Side-chain swaps in a minibinder against an aldo/keto reductase

The target is an aldo/keto reductase from Carnobacteriaceae, or possibly one domain of it. Its site is a largely helical surface, where aromatic and aliphatic side chains lie among charged and polar ones.

Target sequence: MKQHVKMTTLLNNGQKIPLIGLGTYPLKGNSAETIVYEALKKGYRLIDTAAMYGNEEEVGRAIRRAISEGVPREEITIVTKIWKTDMGFSKTLRAFAKSYEALKLDMIDVVLIHWPDVAREKNIATWKALEEIYYSGKVRAIGVSNFSPEQLIDLLKMADIKPILNQYSCYPGQSQEQLRVFCEKENIRSMAYSPIHQGGILSDQDIQQLAEKYQKTPAQIALRWNIQRGVIPIPKTASSNRLEENFAVFDFELTDKEMALLLAKG

Starting minibinder, 79 residues: QNWTPEERARLQEEFRREFREEFKEAREADDLDPDHHRGFGNFSPSAREVLAKVLDYLIANPGLFDDDESDEEFFGFSF

Predicted structure:
């Protein structure tokens, strides 16, 4: 149905991904497990974690519990990441194996390079390991995080598989428009961490006026702005009631003038 | 899934046979120009099959992830 299609978008490999997700940093232990489980029960289908967060085991338990209660596995996208001290061909294989066993999901939907190394050769070696993990069938897609256009150009010259997405910090006031346009041109999906900038946008007068106009929160305005630009936000929250608020961004639409206003903030 | 020592040794032999020459050139190029890209080429289908077995072995033996000496012991070199 049209409503179902509007809450997902296509990736460059033909797979669907939700238009919004849940970031899990810095949640640990039972609080990570509880929030991820509650998010899945409330309709979230994209969960972002990383080896460095130290919560993959709890995230995996929450996902497996939701599946056992009827959430279809194929609707869930789980993202994890290779930390920078685990970069390099053999280290990446070992780090992935550890993440795979911590999550216990039989397949991971997306694995990212968490941060680029300054040495191009280390990025390429790490990517080649991820490509072999992809060919093994244990991961559905591979991508990057925090890569610049120059770093993406270098990687693409050697890559057999194009990155599925690039994840980076992106919010009103730090639009990353040049990077976003580059990724769009290359058919690499943009995904935004810190899409609310930890509440720094709450005092912006234009955002507050838009929130009043649409009867939404300033956070909902920032999230919707990224969604309308083709950027998938993954807001983090430790609060159960903010899960529902962050997800309620599909019942209104900013005009082109309002989108340009927020883009002009930087 | 427990790997016997014989199965481990066979996997080590397959890996060293498939990859020794492919990684030897990359190591020697580091000595000449450390900033020059050596590049991993694309792996053959047989090499890729061996890498999938190596990944399965690593998944079954997660304790091997705790130090770089395990790479030297299993692979005969460190990447």
């Amino acid at each position: 149905m049209k409503q179902h299609v509007k809450m997902t978008t296509l990736l460059n490999n033909g797979q669907k991904i939700p238009l919004i997700g849940l970031g899990t940093y810095p949640l640990k232990g039972n609080s990570a497990e509880t929030i991820v489980y509650e998010a899945l029960k409330k309709g979230y289908r994209l969960i972002d974690t990383a080896a460095m967060y130290g919560n993959e085991e709890e995230v995996g338990r929450a996902i497996r519990r939701a599946i056992s209660e009827g959430v279809p596995r194929e609707e869930i996208t789980i993202v994890t990441k290779i930390w920078k001290t685990d970069m390099g061909f053999s280290k990446t294989l070992r780090a992935f194996a550890k993440s795979y066993e911590a999550l216990k999901l039989d397949m991971i939907d997306v694995v990212l390079i968490h941060w680029p190394d300054v040495a191009r050769e280390k990025n390429i070696a790490t990517w080649k390991a991820l490509e072999e993990i992809y060919y093994s069938g244990k991961v559905r897609a591979i991508g990057v995080s925090n890569f610049s256009p120059e770093q993406l150009i270098d990687l693409l010259k050697m890559a057999d598989i194009k990155p599925i997405l690039n994840q980076y910090s992106c919010y009103p006031g730090q639009s990353q428009e040049q990077l976003r346009v580059f990724c769009e041109k290359e058919n690499i999906r943009s995904m935004a961490y810190s899409p609310i900038h930890q509440g720094g946008i709450l005092s912006d007068q234009d955002i507050q006026q838009l929130a009043e106009k649409y009867q939404k929160t300033p956070a909902q305005i920032a999230l919707r702005w990224n969604i309308q630009r083709g950027v998938i936000p993954i807001p983090k929250t430790a609060s159960s009631n903010r899960l529902e608020e962050n997800f309620a961004v599909f019942d209104f639409e900013l005009t082109d003038k309002e989108m340009a206003l927020l883009l002009a903030k930087g | 899934q427990n790997w016997t020592p014989e199965e481990r040794a066979r996997l080590q032999e397959e890996f060293r046979r498939e990859f020794r020459e492919e990684f030897k050139e990359a190591r020697e190029a580091d000595d000449l120009d450390p900033d020059h890209h050596r590049g991993f080429g694309n792996f053959s289908p047989s090499a890729r099959e061996v890498l999938a077995k190596v990944l399965d072995y690593l998944i079954a033996n997660p304790g091997l992830f705790d130090d770089d000496e395990s790479d030297e012991e299993f692979f005969g070199f460190s990447f």

Every structure and every verdict on binding here comes from computation, not measurement. At the start, the binder's second helix lies across target residues including Phe89, Leu93, Phe96 and Ile133, with neighboring segments reaching Ser90, Arg94 and Lys128. Each mutant is made from, and compared with, the baseline, meaning the best design so far.

1. Introducing L64I into the binder leaves its predicted affinity about the same. Neither leucine nor isoleucine keeps a lasting contact with the target from this loop position, which probably explains the indifference. The baseline stays.

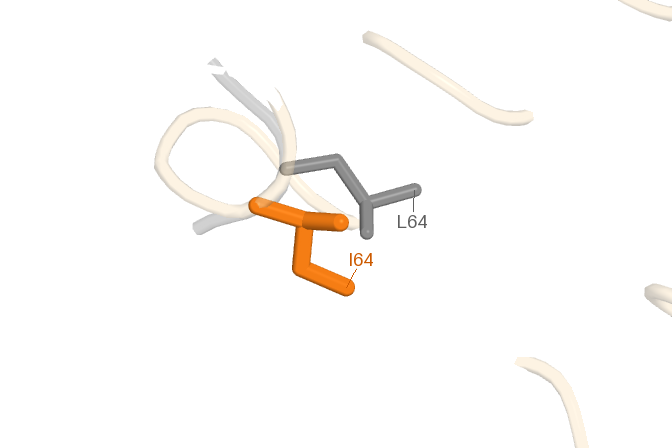
The L64I swap, with no target residue near enough to draw; close-ups show the old side chain in gray, the new in orange and target residues in blue. In every panel, a dashed line is a polar contact in that particular model; a bond that most other predictions lack is treated as absent in the text.

2. Judged against the baseline, the D68V mutant's predicted hold is far firmer. The loop aspartate forms a salt bridge with target Arg94, whereas valine rests against that arginine and adds a backbone hydrogen bond. Nearby, binder Glu69 pairs with target Lys91, binder Phe74 meets target Ser90, and binder Asp71 trades its bridge to Arg94 for a hydrogen bond to the Ser90 backbone. A close fit seems to matter more here than charge pairing with Arg94. D68V is carried forward.

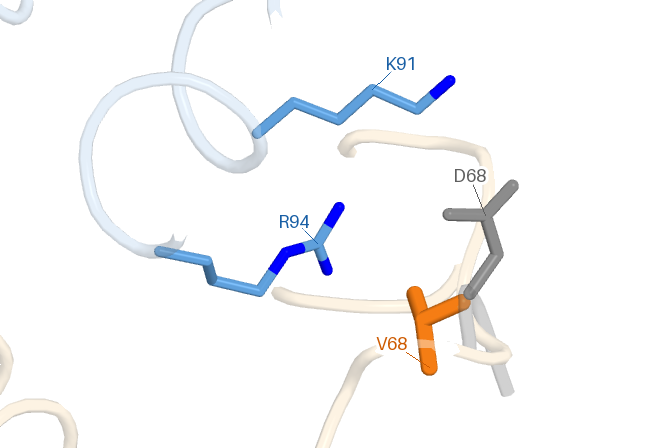
D68V beside target Lys91 and Arg94.

3. Carrying D71Q, the binder forms a far weaker modelled interaction than the baseline does. Asp71, in its third helix, hydrogen-bonds to target Ser90, backbone included, while the longer, neutral glutamine only grazes target Arg94. The binder shifts, and its preceding loop loses contacts with target Arg94 and Lys91, suggesting that the aspartate anchors this whole stretch. The swap is dropped.

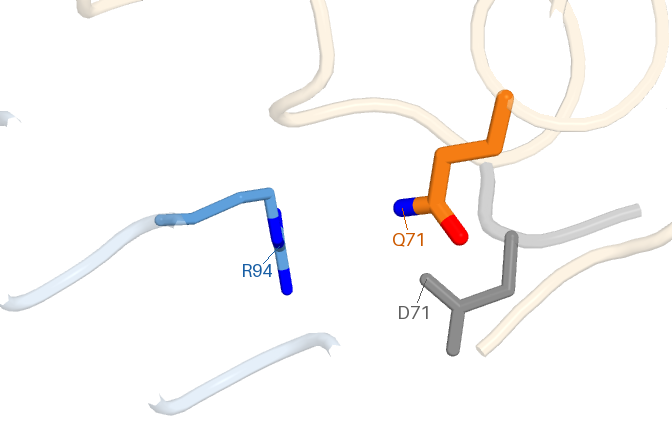
D71Q near target Arg94, with the old binder laid onto the new pose.

4. Introducing F65L lowers the predicted affinity. The loop phenylalanine lies against target Arg94; leucine makes a backbone hydrogen bond there but gives up the packing, and binder Glu69 loses its bridge to target Lys91. An aromatic face is a good partner for arginine, which may be why leucine falls short. Phe65 stays.

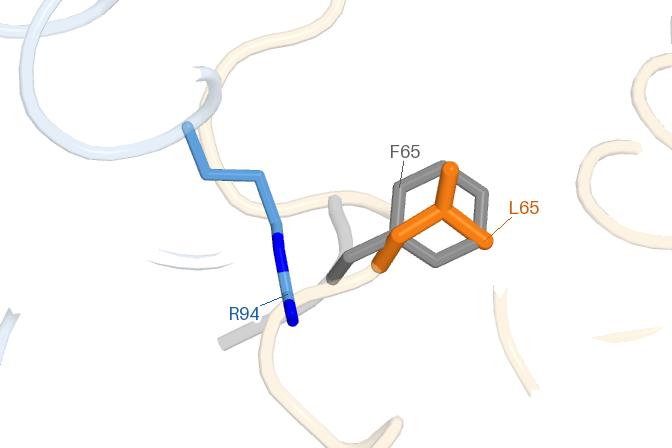
F65L beside target Arg94.

5. Against the baseline, the F40P mutant's computed hold is firmer. In this binder loop, phenylalanine touches target Ala125 and Lys128, while proline settles on target Phe89, which binder Phe79 no longer touches. Proline often sits well on aromatic rings and also stiffens a loop, and either effect could contribute. F40P joins the baseline.

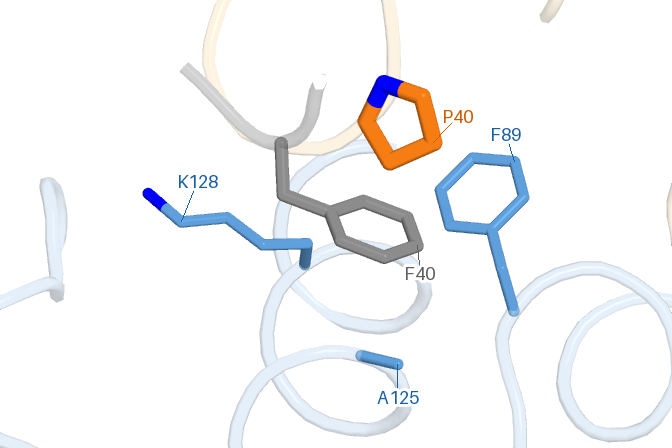
F40P with target Phe89, Ala125 and Lys128.

6. With D66P and F75H together, the predicted interaction is far weaker. Proline removes the salt bridge from binder loop residue Asp66 to target Lys98, and histidine fails to keep the contact that Phe75, in the third helix, makes with target Phe89. The loop's backbone hydrogen bonds to target Arg94 also vanish, perhaps because proline distorts it. The loss cannot be assigned to either swap alone, and neither is kept.

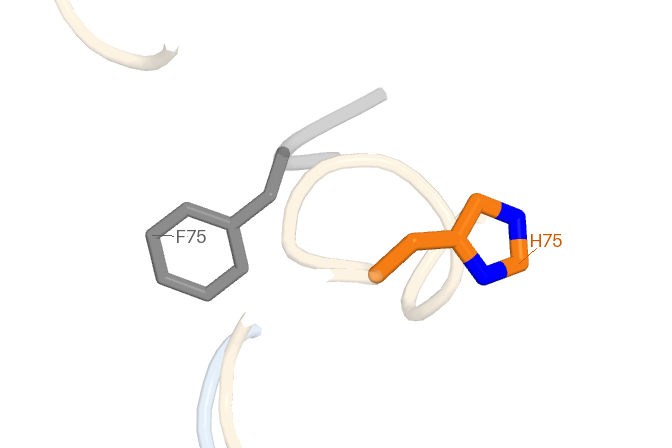
F75H, with the old binder laid onto the new pose and no target residue near enough to draw.

7. Introducing E69D keeps the expected affinity roughly level. The loop glutamate forms a salt bridge with target Lys91, which the shorter aspartate scarcely reaches. The bridge itself therefore appears to be worth little, at least while the negative charge remains. The baseline is unchanged.

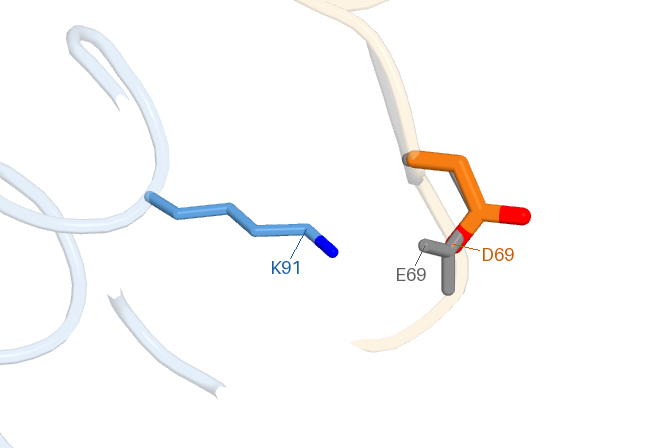
E69D beside target Lys91.

8. Judged against the baseline, the L51W mutant's modelled hold is looser. Leu51, in the binder's second helix, fits against target Phe89 and Glu132. Tryptophan keeps these partners and adds target Leu93, but binder Arg48 loses its salt bridge to Glu132 and hydrogen-bonds to target Tyr135 instead. The bulky ring may cost more by disturbing its neighbor than it earns in packing. Leu51 stays.

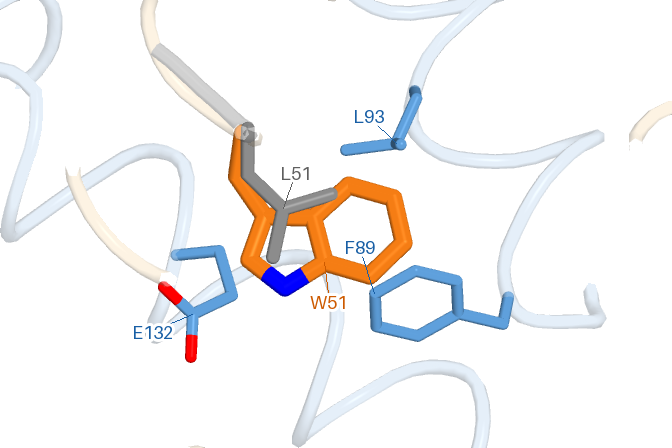
L51W among target Phe89, Leu93 and Glu132.

9. Carrying I59V, the binder is predicted to interact more weakly. Both side chains reach from the second helix to target Ala97, Tyr100 and Lys138, so their partners do not explain the difference. Valine, a carbon smaller, may fill the space less well, and binder Leu55 also loses touch with target Phe96. The swap is dropped.

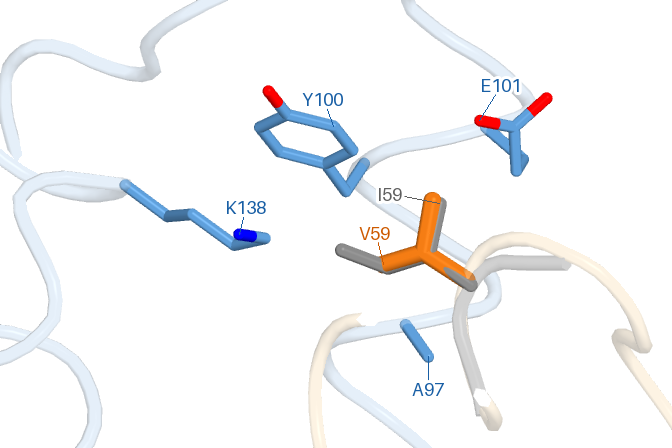
I59V with target Ala97, Tyr100, Glu101 and Lys138.

10. Introducing E69W lowers the computed affinity. The loop's salt bridge to target Lys91 gives way to a glancing contact. Since E69D loses the same bridge without evident cost, the likelier cause is the missing negative charge or the bulk of tryptophan. Glu69 stays.

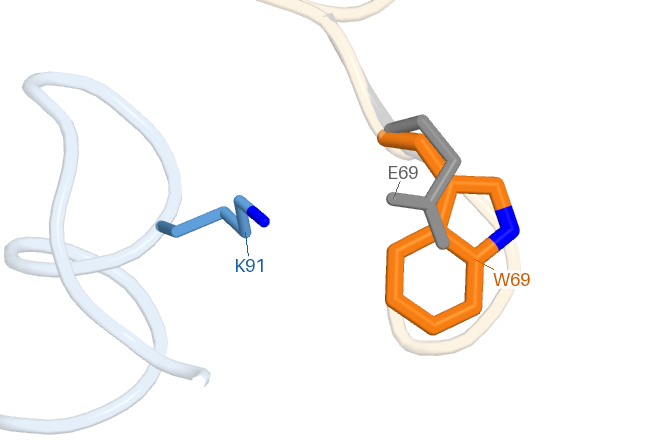
E69W beside target Lys91.

11. Compared with the baseline, the F74S mutant has a looser predicted hold. The third-helix phenylalanine covers target Ser90 and Arg94, whereas serine offers a hydrogen bond to Arg94. Binder Asp71 also loses a hydrogen bond to Ser90, and binder Phe75 leaves target Phe89. New polar contacts nearby apparently cannot replace the ring's packing, and the swap is not kept.

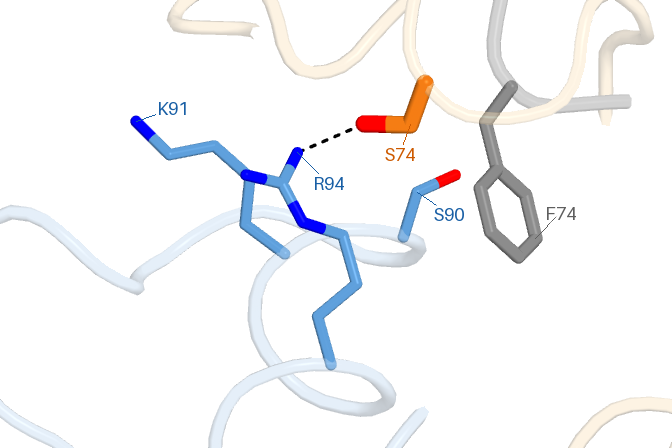
F74S with target Ser90, Lys91 and Arg94.

12. With L51I, the modelled interaction is weaker than the baseline's. Isoleucine keeps leucine's contact with target Glu132 but not with Phe89. Taken with L51W, this suggests a helix position sensitive to shape, suited neither to extra bulk nor to branching close to the backbone. Leucine is retained.

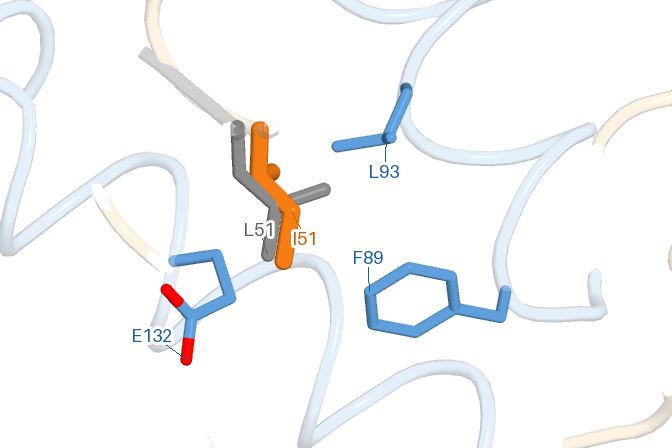
L51I among target Phe89, Leu93 and Glu132.

13. Introducing R48S and L55Y, both in the second helix, greatly lowers the predicted affinity. Serine reduces the salt bridge with target Glu132 to a hydrogen bond and gives up target Tyr135. Tyrosine keeps target Phe96 and Lys138 but exchanges Ile133 for Ala97. Lost charge pairing and a poorer hydrophobic fit are both plausible causes, and this mutant cannot separate them. Both swaps are dropped.

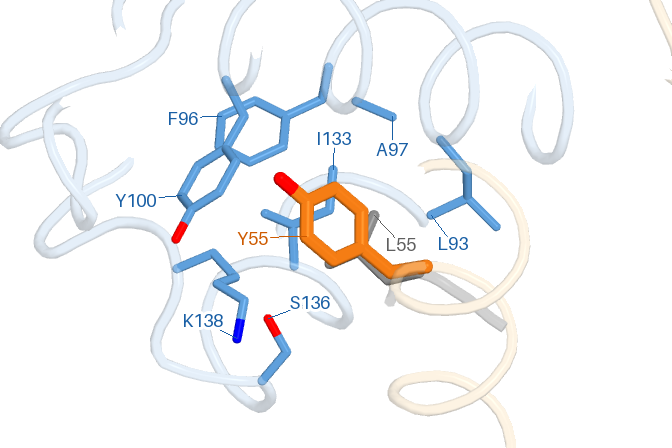
L55Y among target residues including Phe96, Ala97, Ile133 and Lys138.

14. Judged against the baseline, the mutant with D31G and A47E has a firmer computed hold. Neither binder position, 31 in a loop or 47 in the second helix, touches the target steadily before or after, and binder Phe43 loses its contact with target Glu132. The contacts do not explain the gain, nor can either swap claim it alone. Both are carried forward.

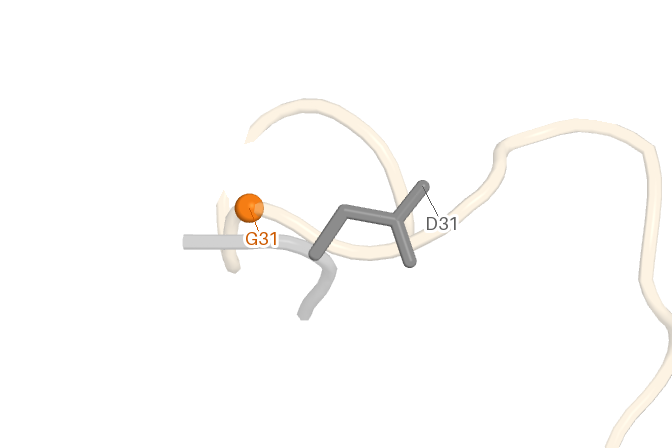
D31G, with no target residue near enough to draw.

15. Carrying D71I, the binder forms a far weaker predicted interaction. Isoleucine leans on target Ser90 and Arg94 and makes a backbone hydrogen bond to Ser90, but its side chain cannot hydrogen-bond as aspartate's does. Binder Leu51 and Leu58 also lose target Phe89 and Arg94, respectively. Together with D71Q, this points to a need for a short hydrogen-bond acceptor, possibly a charged one. Asp71 stays.

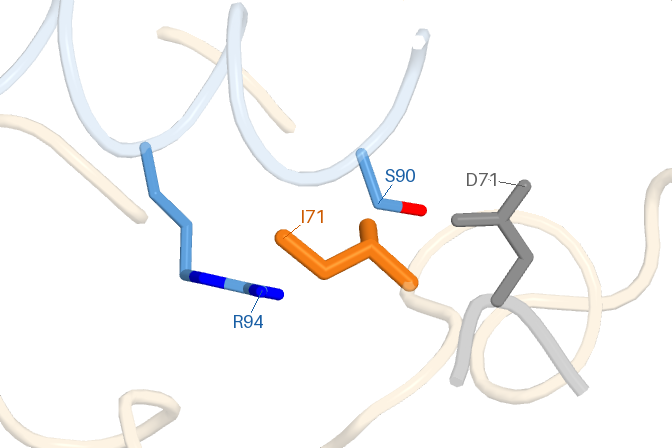
D71I near target Ser90 and Arg94, with the old binder laid onto the new pose.

The best design carries D31G, F40P, A47E and D68V. It is predicted to bind far better than the start, and its interface is modelled with confidence.

Final sequence: QNWTPEERARLQEEFRREFREEFKEAREADGLDPDHHRGPGNFSPSEREVLAKVLDYLIANPGLFDDVESDEEFFGFSF

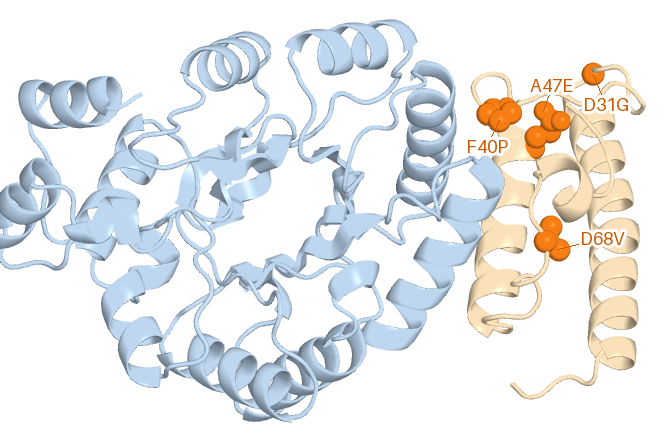
The final complex, with the target in pale blue, the binder in pale orange and side chains that differ from the start as orange spheres.

The predictions favor a binder helix that presents closely fitted aliphatic side chains, Leu51, Leu55, Leu58 and Ile59, to the target's hydrophobic patch. Binder Arg48 and Asp56 accompany them, pairing with target Glu132 and Lys138, although of all these only positions 51 and 59 are varied singly. Proline is preferred to phenylalanine at binder position 40, beside target Phe89. Around target Arg94, the models favor packing by binder Phe65, Val68 and Phe74, with binder Asp71 hydrogen-bonded to target Ser90 and either acidic residue at position 69. They disfavor enlarging or rebranching Leu51, trimming Ile59, removing the rings at 65 and 74, placing tryptophan at 69 and, most strongly among single swaps, replacing Asp71 with a longer neutral or a hydrophobic side chain.